Replacements in a minibinder against a WYL domain-containing protein

A phenylalanine on a helix of the target lay against two tyrosines of the starting binder, giving the site a distinctly aromatic patch. The target was a WYL domain-containing protein from Labilithrix luteola, and the binder was a helical miniprotein of 82 residues. All structures and effects on binding reported here came from computation, not experiment.

Target sequence: MVELARIRAAFVARFDYKDAMHADHQLFLDAIAQKRRLSVRFFSRKVNRELVLTCAPLDFGPLRGSSDGLDRYQFWNLEGKRKPLNVPVLEADIVKMTLLEETFDPAAIITWTFKPNAWHVKRDWAEFS

Starting binder sequence: MSLREYIEQFIEALRRNLIDEAREYLSVFPPEEADEIIALYRRLRASGRVSPEELDRRLYRAYYYLVKDPSFTLEQFKELIQ

Backbone model:
């Protein structure tokens, strides 16, 4: 058991893991910059199947309150209140992101007290940048 | 090299039936279990029940968890790809 963990650590140390970005990463950044909606197909381990979500892009980076340090794409669910509003998804769980023509209004999403430097991804969202 | 590029090379080794290279990517597992994973992949690929693209996505996801989740197991790896 200790030997397996050591072997795994040595195996993993060969590579820089900071660049675990989805192939559609630039599209995600464009959606933030243009305030455009996304359709996202992703694998949910909770229900063990792929789901499709119409959403607004929020951020890419470590999830607040999580100690695992893993970067996640954070989406805001636009399909209704019965589902969780913030949907964090690991890069490996995203099948595809599709940029939609429709836009969103950050002021309609960000109803909490917003603090400077909240985002990992820079954006020009006026008072919500 | 990014983690994505590294995992894509593992998948390519499997697709080209480069068994010795595929085993290196699976060296975190005992050899018998690495060979079991390779045999499972080949069986799933030959079955035609899953598209090559979907199988490769499952394999990418399974390997990603292997790297990123210290508690991830062989059983979970096999569950994700089948």
């Amino acid at each position: 058991m200790v030997e397996l963990a050591r072997i795994r650590a040595a195996f993993v140390a060969r590579f820089d893991y900071k660049d675990a970005m989805h192939a559609d990463h630039q599209l995600f950044l464009d959606a933030i910059a243009q305030k455009r909606r996304l359709s996202v197909r992703f694998f949910s381990r909770k229900v063990n199947r792929e789901l499709v979500l119409t959403c607004a892009p929020l951020d890419f980076g470590p999830l607040r309150g999580s100690s695992d340090g893993l970067d996640r794409y954070q989406f805001w669910n636009l399909e209704g209140k019965r589902k969780p509003l913030n949907v964090p998804v690991l890069e490996a769980d995203i099948v595809k992101m599709t940029l939609l023509e429709e836009t969103f209004d950050p002021a309609a999403i960000i109803t909490w007290t917003f603090k400077p430097n909240a985002w990992h991804v820079k954006r020009d969202w006026a008072e919500f940048s | 090299m990014s983690l994505r590029e590294y995992i894509e090379q593992f998948i390519e080794a499997l697709r080209r039936n480069l068994i010795d290279e595929a085993r290196e990517y699976l060296s975190v597992f005992p050899p018998e279990e690495a060979d079991e994973i390779i045999a499972l992949y080949r069986r799933l690929r030959a079955s035609g029940r899953v598209s090559p693209e979907e199988l490769d996505r499952r394999l990418y996801r399974a390997y990603y968890y292997l790297v990123k989740d210290p508690s991830f197991t062989l059983e979970q790896f096999k569950e994700l790809i089948q």

That phenylalanine was target F11, with F15 and Y17 on the loop that follows it. A second part of the site comprised target F43, R45 and the partly acidic stretch from L90 to V95. The binder's fourth helix reached both parts, while its first helix lay mainly against the aromatic residues. Each mutant was made from the current lead, initially the starting design, and compared with it.

The predicted affinity conferred by M1F about equalled that of the current lead. Binder M1, at the tip of the chain, had only grazed target D16, and the phenylalanine found no lasting partner. There seemed to be little to lose or gain there, and methionine stayed.

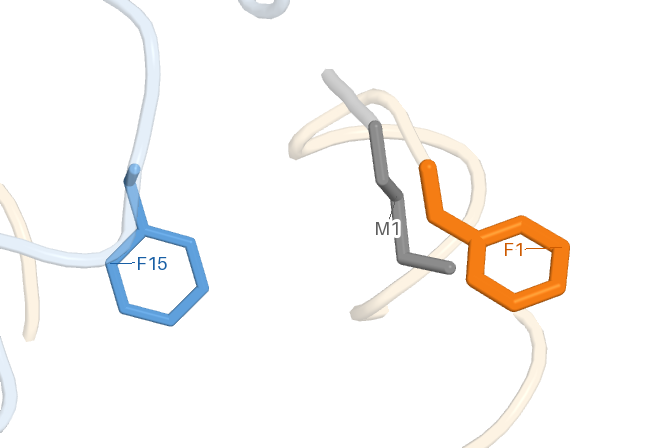
M1F near target F15, with the old side chain in gray, the new one in orange and the target in blue. Throughout, dashed lines are the polar contacts of just the one model drawn; a bond that most other predictions lack is treated as absent in the text.

With Y6K and R61K together, predicted affinity was greatly diminished. Binder Y6, on the first helix, had rested against target F11 and F15, while R61, on the fourth, had lain on target F43 and formed a salt bridge with D93. The mutant could not be placed reliably on the target. Lysine lacks both the ring of tyrosine and the flat guanidinium group of arginine, so either replacement could have been responsible.

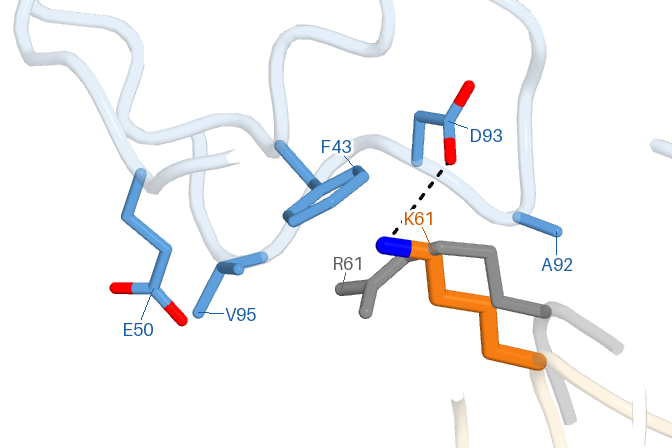
R61K among target F43, E50, A92, D93 and V95.

For the Y63F mutant, modelled affinity held steady. The ring at this fourth-helix position met target F11 with or without its hydroxyl, and binder Y64 picked up a contact with target L90. The hydroxyl appeared dispensable, but the lead was left unchanged.

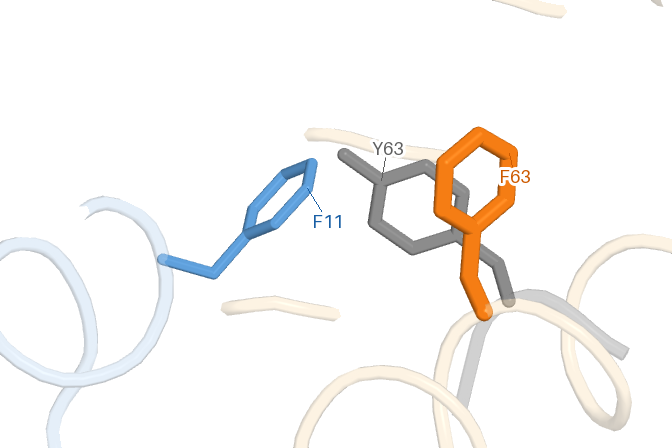
Y63F beside target F11.

The affinity computed for Y64M fell far short of the current lead's. Binder Y64, also on the fourth helix, had sat against target A92, and with methionine no dependable binding mode emerged. A flexible chain may have been a poor substitute for a broad, rigid ring over so small a side chain as alanine.

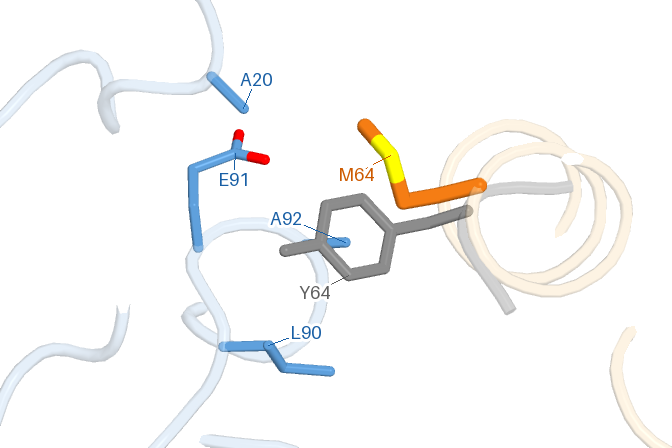
Y64M near target A20, L90, E91 and A92.

The combination of R61K, Y63W and L66F left predicted affinity sharply reduced. All three lay on the binder's fourth helix, where R61 had engaged target F43 and D93, Y63 had met F11, and the backbone of L66 had hydrogen-bonded to R8. The mutant's position on the target was uncertain. Two larger rings may have crowded the interface, or lysine may have weakened the hold on D93, but the effects could not be separated.

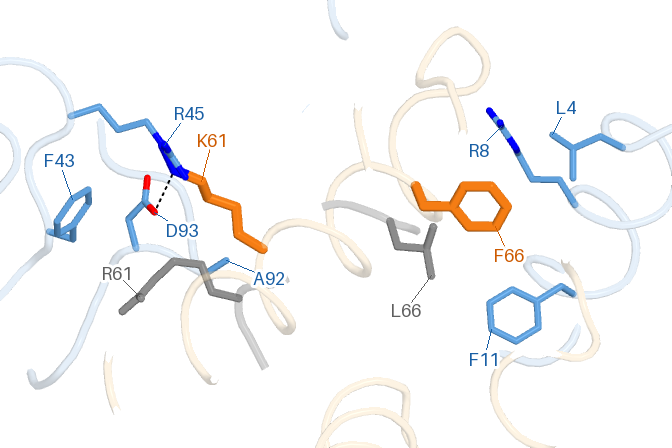
R61K and L66F with target L4, R8, F11, F43, R45, A92 and D93.

For the mutant carrying Y6H, E54R and Y63L, expected affinity declined. Binder E54, on the fourth helix, had been close to the like-charged target E50, so arginine might have relieved some repulsion. However, both tyrosines covering target F11 gave way to smaller side chains, which may have outweighed any benefit. No trustworthy complex was obtained to test that reading.

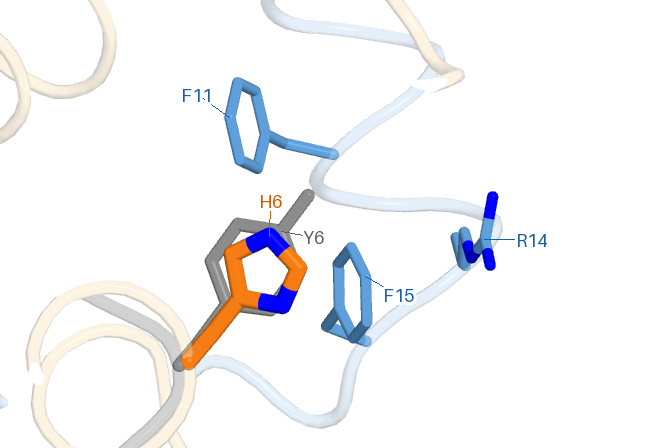
Y6H near target F11, R14 and F15.

The modelled affinity conferred by R61N trailed that of the current lead by a wide margin, and the binder had no well-defined placement. Asparagine is short and neutral, and presumably could neither cover target F43 nor pair with the charge of D93. As a single replacement, it showed that binder position 61 mattered in its own right.

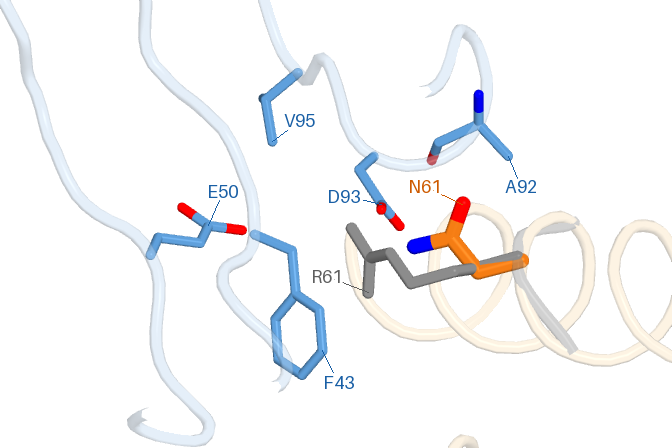
R61N, laid onto the earlier design's pose, with target F43, E50, A92, D93 and V95.

With M1S, Y25L and Y60A, computed affinity was much diminished. Binder M1 and the second-helix Y25 had only brushed target D16 and F11, respectively. Y60, on the fourth helix, had hydrogen-bonded to target E91 and lain across E91 and A92. Trimming it to alanine was the likeliest reason that no reliable complex formed, although Y60A was never tested alone.

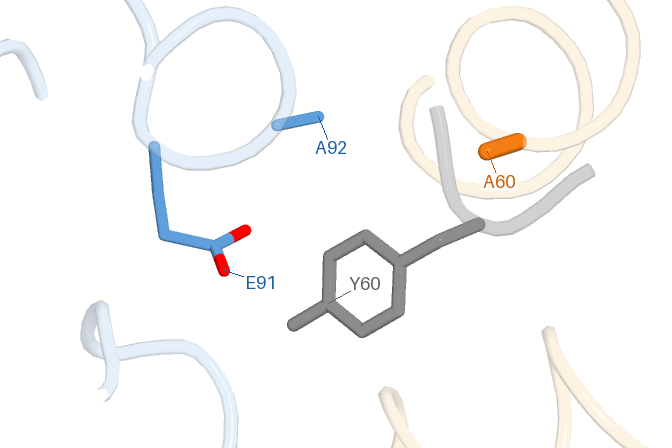
Y60A beside target E91 and A92.

For the Y64P mutant, predicted affinity dropped steeply, and its docking was unresolved. The replacement removed the ring that had covered target A92. Proline also lacks a backbone amide hydrogen, so it may additionally have distorted the binder's fourth helix.

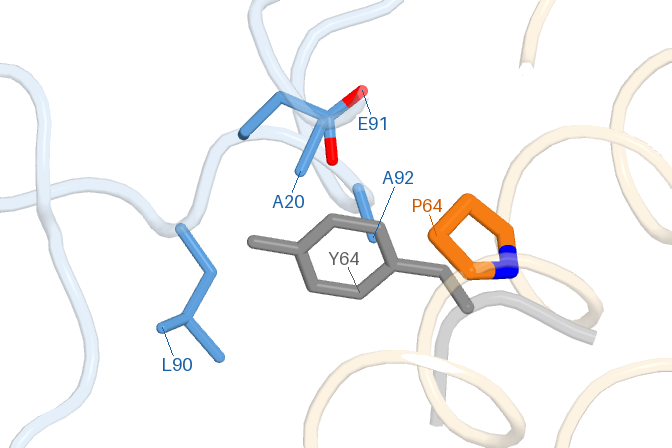
Y64P near target A20, L90, E91 and A92.

The affinity expected from Y64L lay far below that of the current lead, again without a credible placement. Leucine is hydrophobic and comfortable in helices, yet it did not stand in for tyrosine against target A92. Taken with methionine and proline, this suggested that binder position 64 needed the flat ring, the hydroxyl or both.

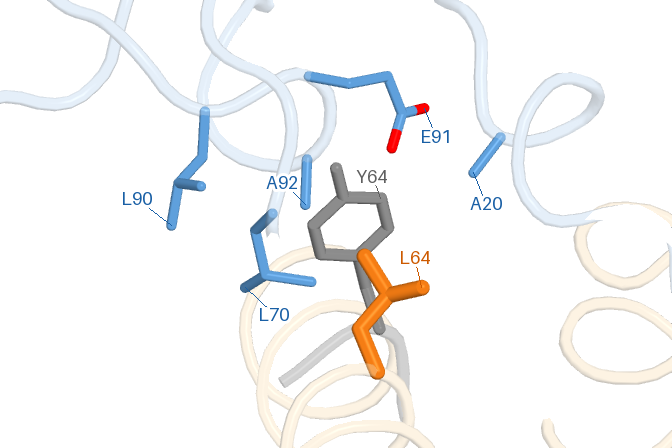
Y64L near target A20, L70, L90, E91 and A92.

Under Y65F, modelled affinity was heavily reduced. Binder Y65, next along the fourth helix, had leaned on target R45 and hydrogen-bonded to D93. Phenylalanine kept the ring, but the complex could no longer be modelled with confidence. The hydroxyl's bond to the aspartate therefore seemed important, in contrast to the expendable hydroxyl at binder position 63.

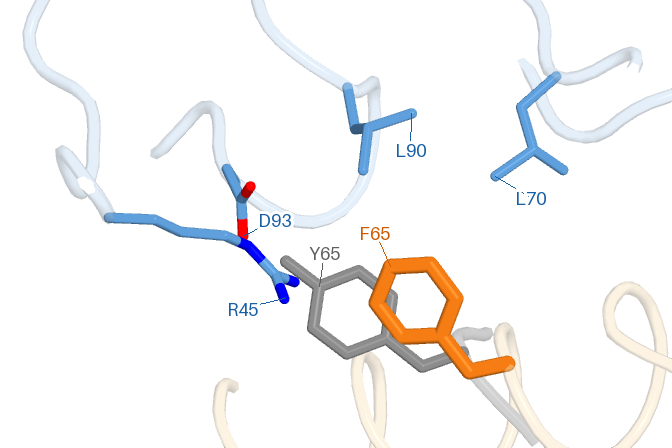
Y65F with target R45, L70, L90 and D93.

For the R57Y mutant, computed affinity fell severely. Binder R57, earlier on the fourth helix, had lain along target V95, and the tyrosine version settled into no convincing arrangement. A stiff ring may have fitted badly, or the positive charge may have been useful near target E50 and D93. The one contact with valine did not explain so large a loss.

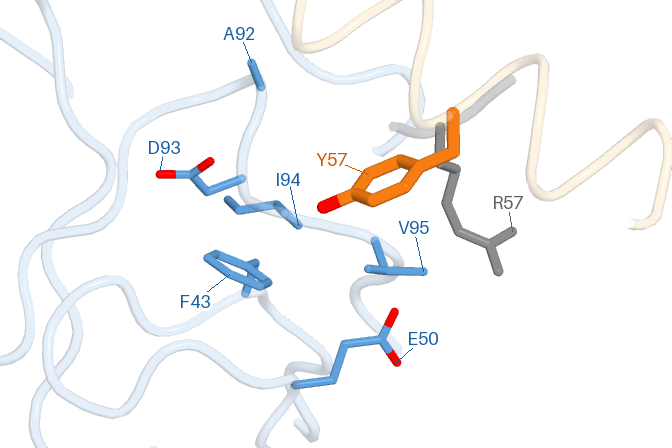
R57Y among target F43, E50, A92, D93, I94 and V95.

The predicted affinity conferred by Y63F with K68V far exceeded that of the current lead. Binder F63 still met target F11, and V68, at the end of the fourth helix, touched target Y17 and L70 as the lysine had. Elsewhere, binder M1 gained a backbone-to-backbone hydrogen bond with target D16, and binder F72 reached target R45.

Since Y63F alone had been neutral, the gain probably came from K68V, alone or in concert with it. A compact, uncharged side chain plausibly suited the tyrosine and leucine better than a long, charged one. This mutant became the current lead.

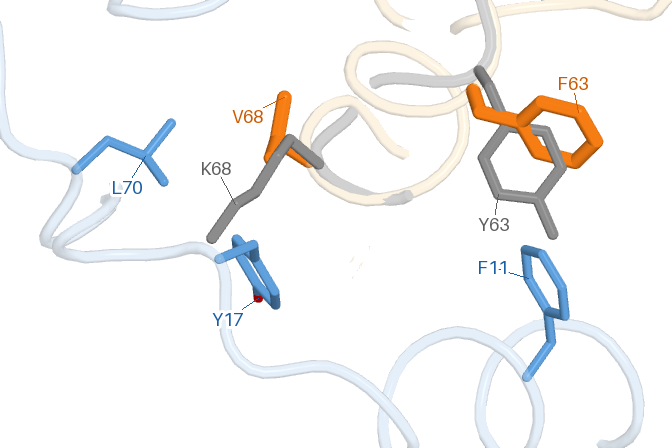
K68V and Y63F with target F11, Y17 and L70.

With L66F and E75S, expected affinity was diminished. Binder F66 kept the leucine's backbone hydrogen bond and packing with target R8, and position 75, on the fifth helix, stayed clear of the target. Binder R61 gained a salt bridge to target E50, but M1 lost its bond to target D16 and V67 came away from target F15. The bulkier ring may have shifted the binder, though a cost from E75S could not be excluded.

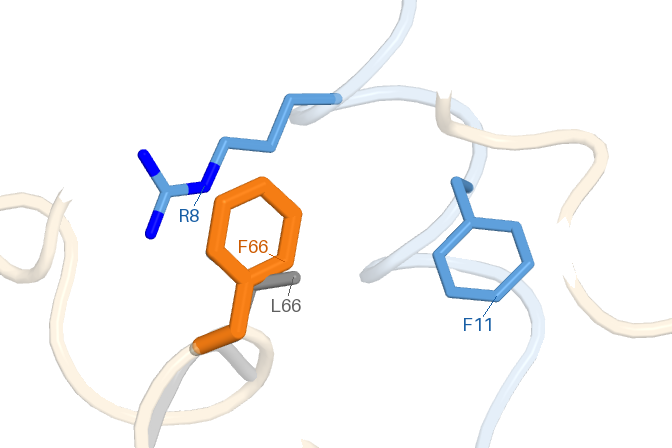
L66F beside target R8 and F11.

For the E33D mutant, modelled affinity declined. Neither side chain at this third-helix position held any contact with the target, so the interface offered no explanation. Aspartate is less favorable in helices than glutamate, which might have mattered.

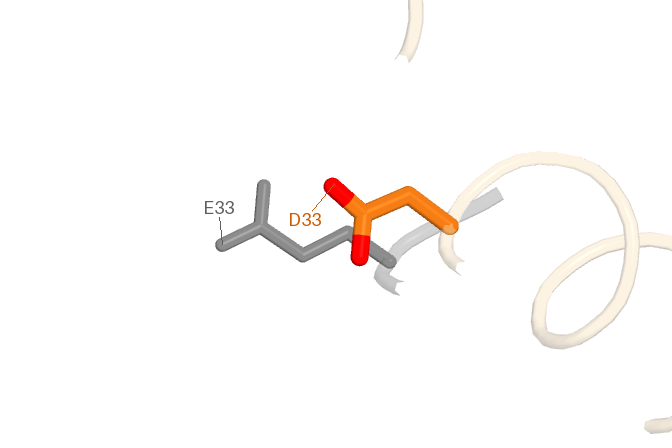
E33D, with no target residue near enough to be drawn.

The affinity computed for E5R surpassed that of the current lead. This first-helix position made no sustained contact with the target before or after. Binder Y65 gained packing on target F43, while binder F72 left target R45. The benefit seemed indirect, perhaps through overall charge or a small change in seating. The mutant became the current lead.

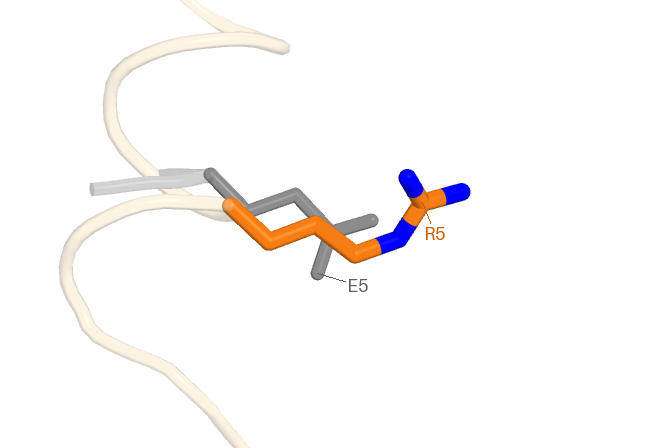
E5R, with no target residue within drawing range.

Under S27E, predicted affinity was reduced. The binder's loop serine had had no regular partner, whereas glutamate formed a salt bridge with target R14, and binder L3 came to rest on target Y17. Meanwhile binder Y64 lost target L90, and Y65 lost target F43. An ion pair at the edge apparently did not repay looser packing along the fourth helix.

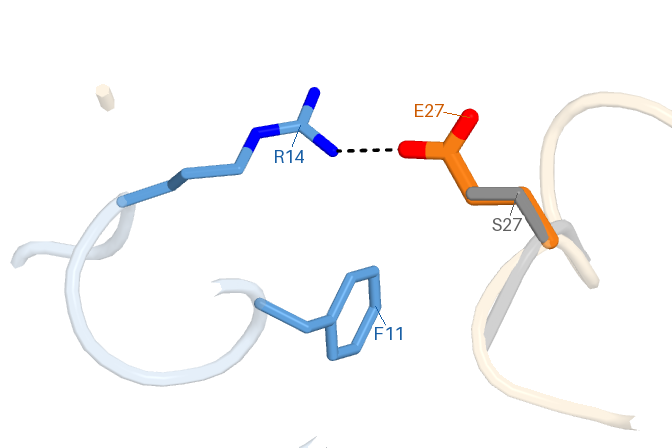
S27E with target F11 and R14.

For the mutant combining S27E and E33D, expected affinity went down. Binder E27 again paired with target R14 and also touched F11, while D33 remained out of contact. Binder L3 gained contacts with target D16 and Y17, and R4 bonded to the backbone of target M21. The same packing by binder Y64 and Y65 was lost, however, along with Y64's hydrogen bond to the backbone of target Y17, which fitted the same trade-off.

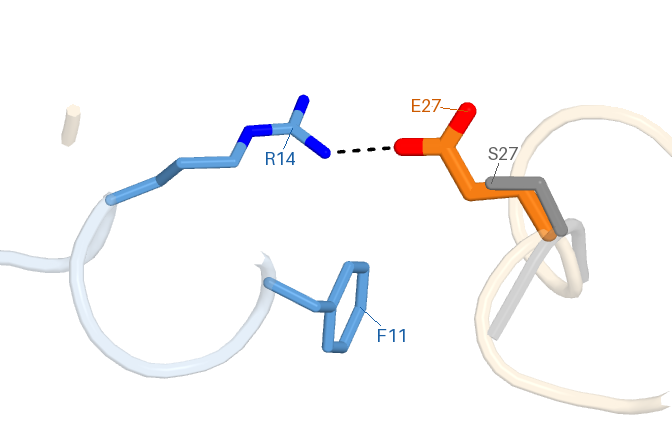
S27E beside target F11 and R14 in the double mutant.

The modelled affinity conferred by E33D, L44V and L74F exceeded that of the current lead. Binder positions 33 and 44, on the third helix, stayed off the target, and F74, on the fifth, just reached target L4. Binder L3 gained packing on target F11 and Y17 and a backbone hydrogen bond with D16. Binder M1, V28 and Y65 lost contacts with target R14, R8 and F43, respectively.

Because E33D had been unfavorable alone, L44V, L74F or the combination probably produced the gain, perhaps by reseating the first helix. All three replacements were kept.

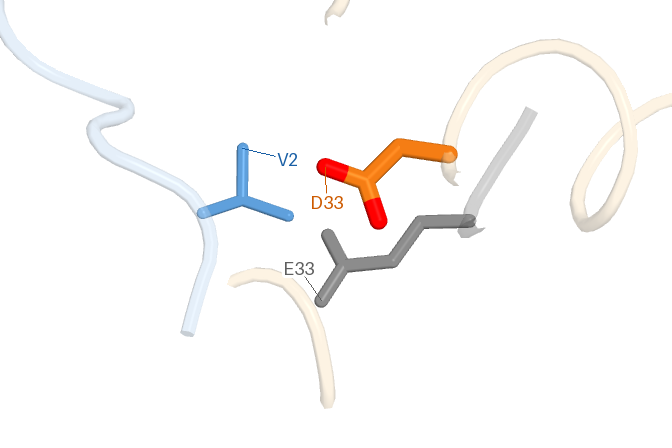
E33D with target V2.

That mutant was the best design overall, with a confidently modelled interface and a predicted affinity far above the start. It carried E5R, E33D, L44V, Y63F, K68V and L74F.

Final binder sequence: MSLRRYIEQFIEALRRNLIDEAREYLSVFPPEDADEIIALYRRVRASGRVSPEELDRRLYRAFYYLVVDPSFTFEQFKELIQ

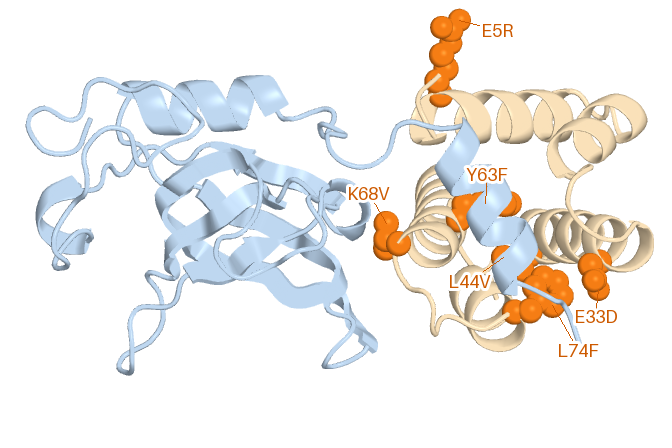
The final complex, with the target in pale blue, the binder in pale orange and the side chains that differ from the start as orange spheres.

Against this target, the predictions favored a binder whose fourth helix carried most of the interface. They favored arginine at binder position 57 over target V95, arginine at 61 spanning target F43 and D93, tyrosine at 64 against target Y17, L90 and A92, and tyrosine at 65 with its hydroxyl on target D93. Binder Y60, bonded to target E91, also looked worth keeping, on less direct evidence.

On the aromatic side, the preferred arrangement covered target F11 and F15 with nonpolar and aromatic groups: binder L3, Y6 and a ring at 63, which needed no hydroxyl. A compact hydrophobic residue at binder position 68 suited target Y17 and L70, and leucine at 66 remained the safer choice beside target R8. The predictions argued against non-aromatic residues at 64, removing the hydroxyl at 65, a short neutral residue at 61, tyrosine at 57, and a peripheral salt bridge gained at the expense of central packing.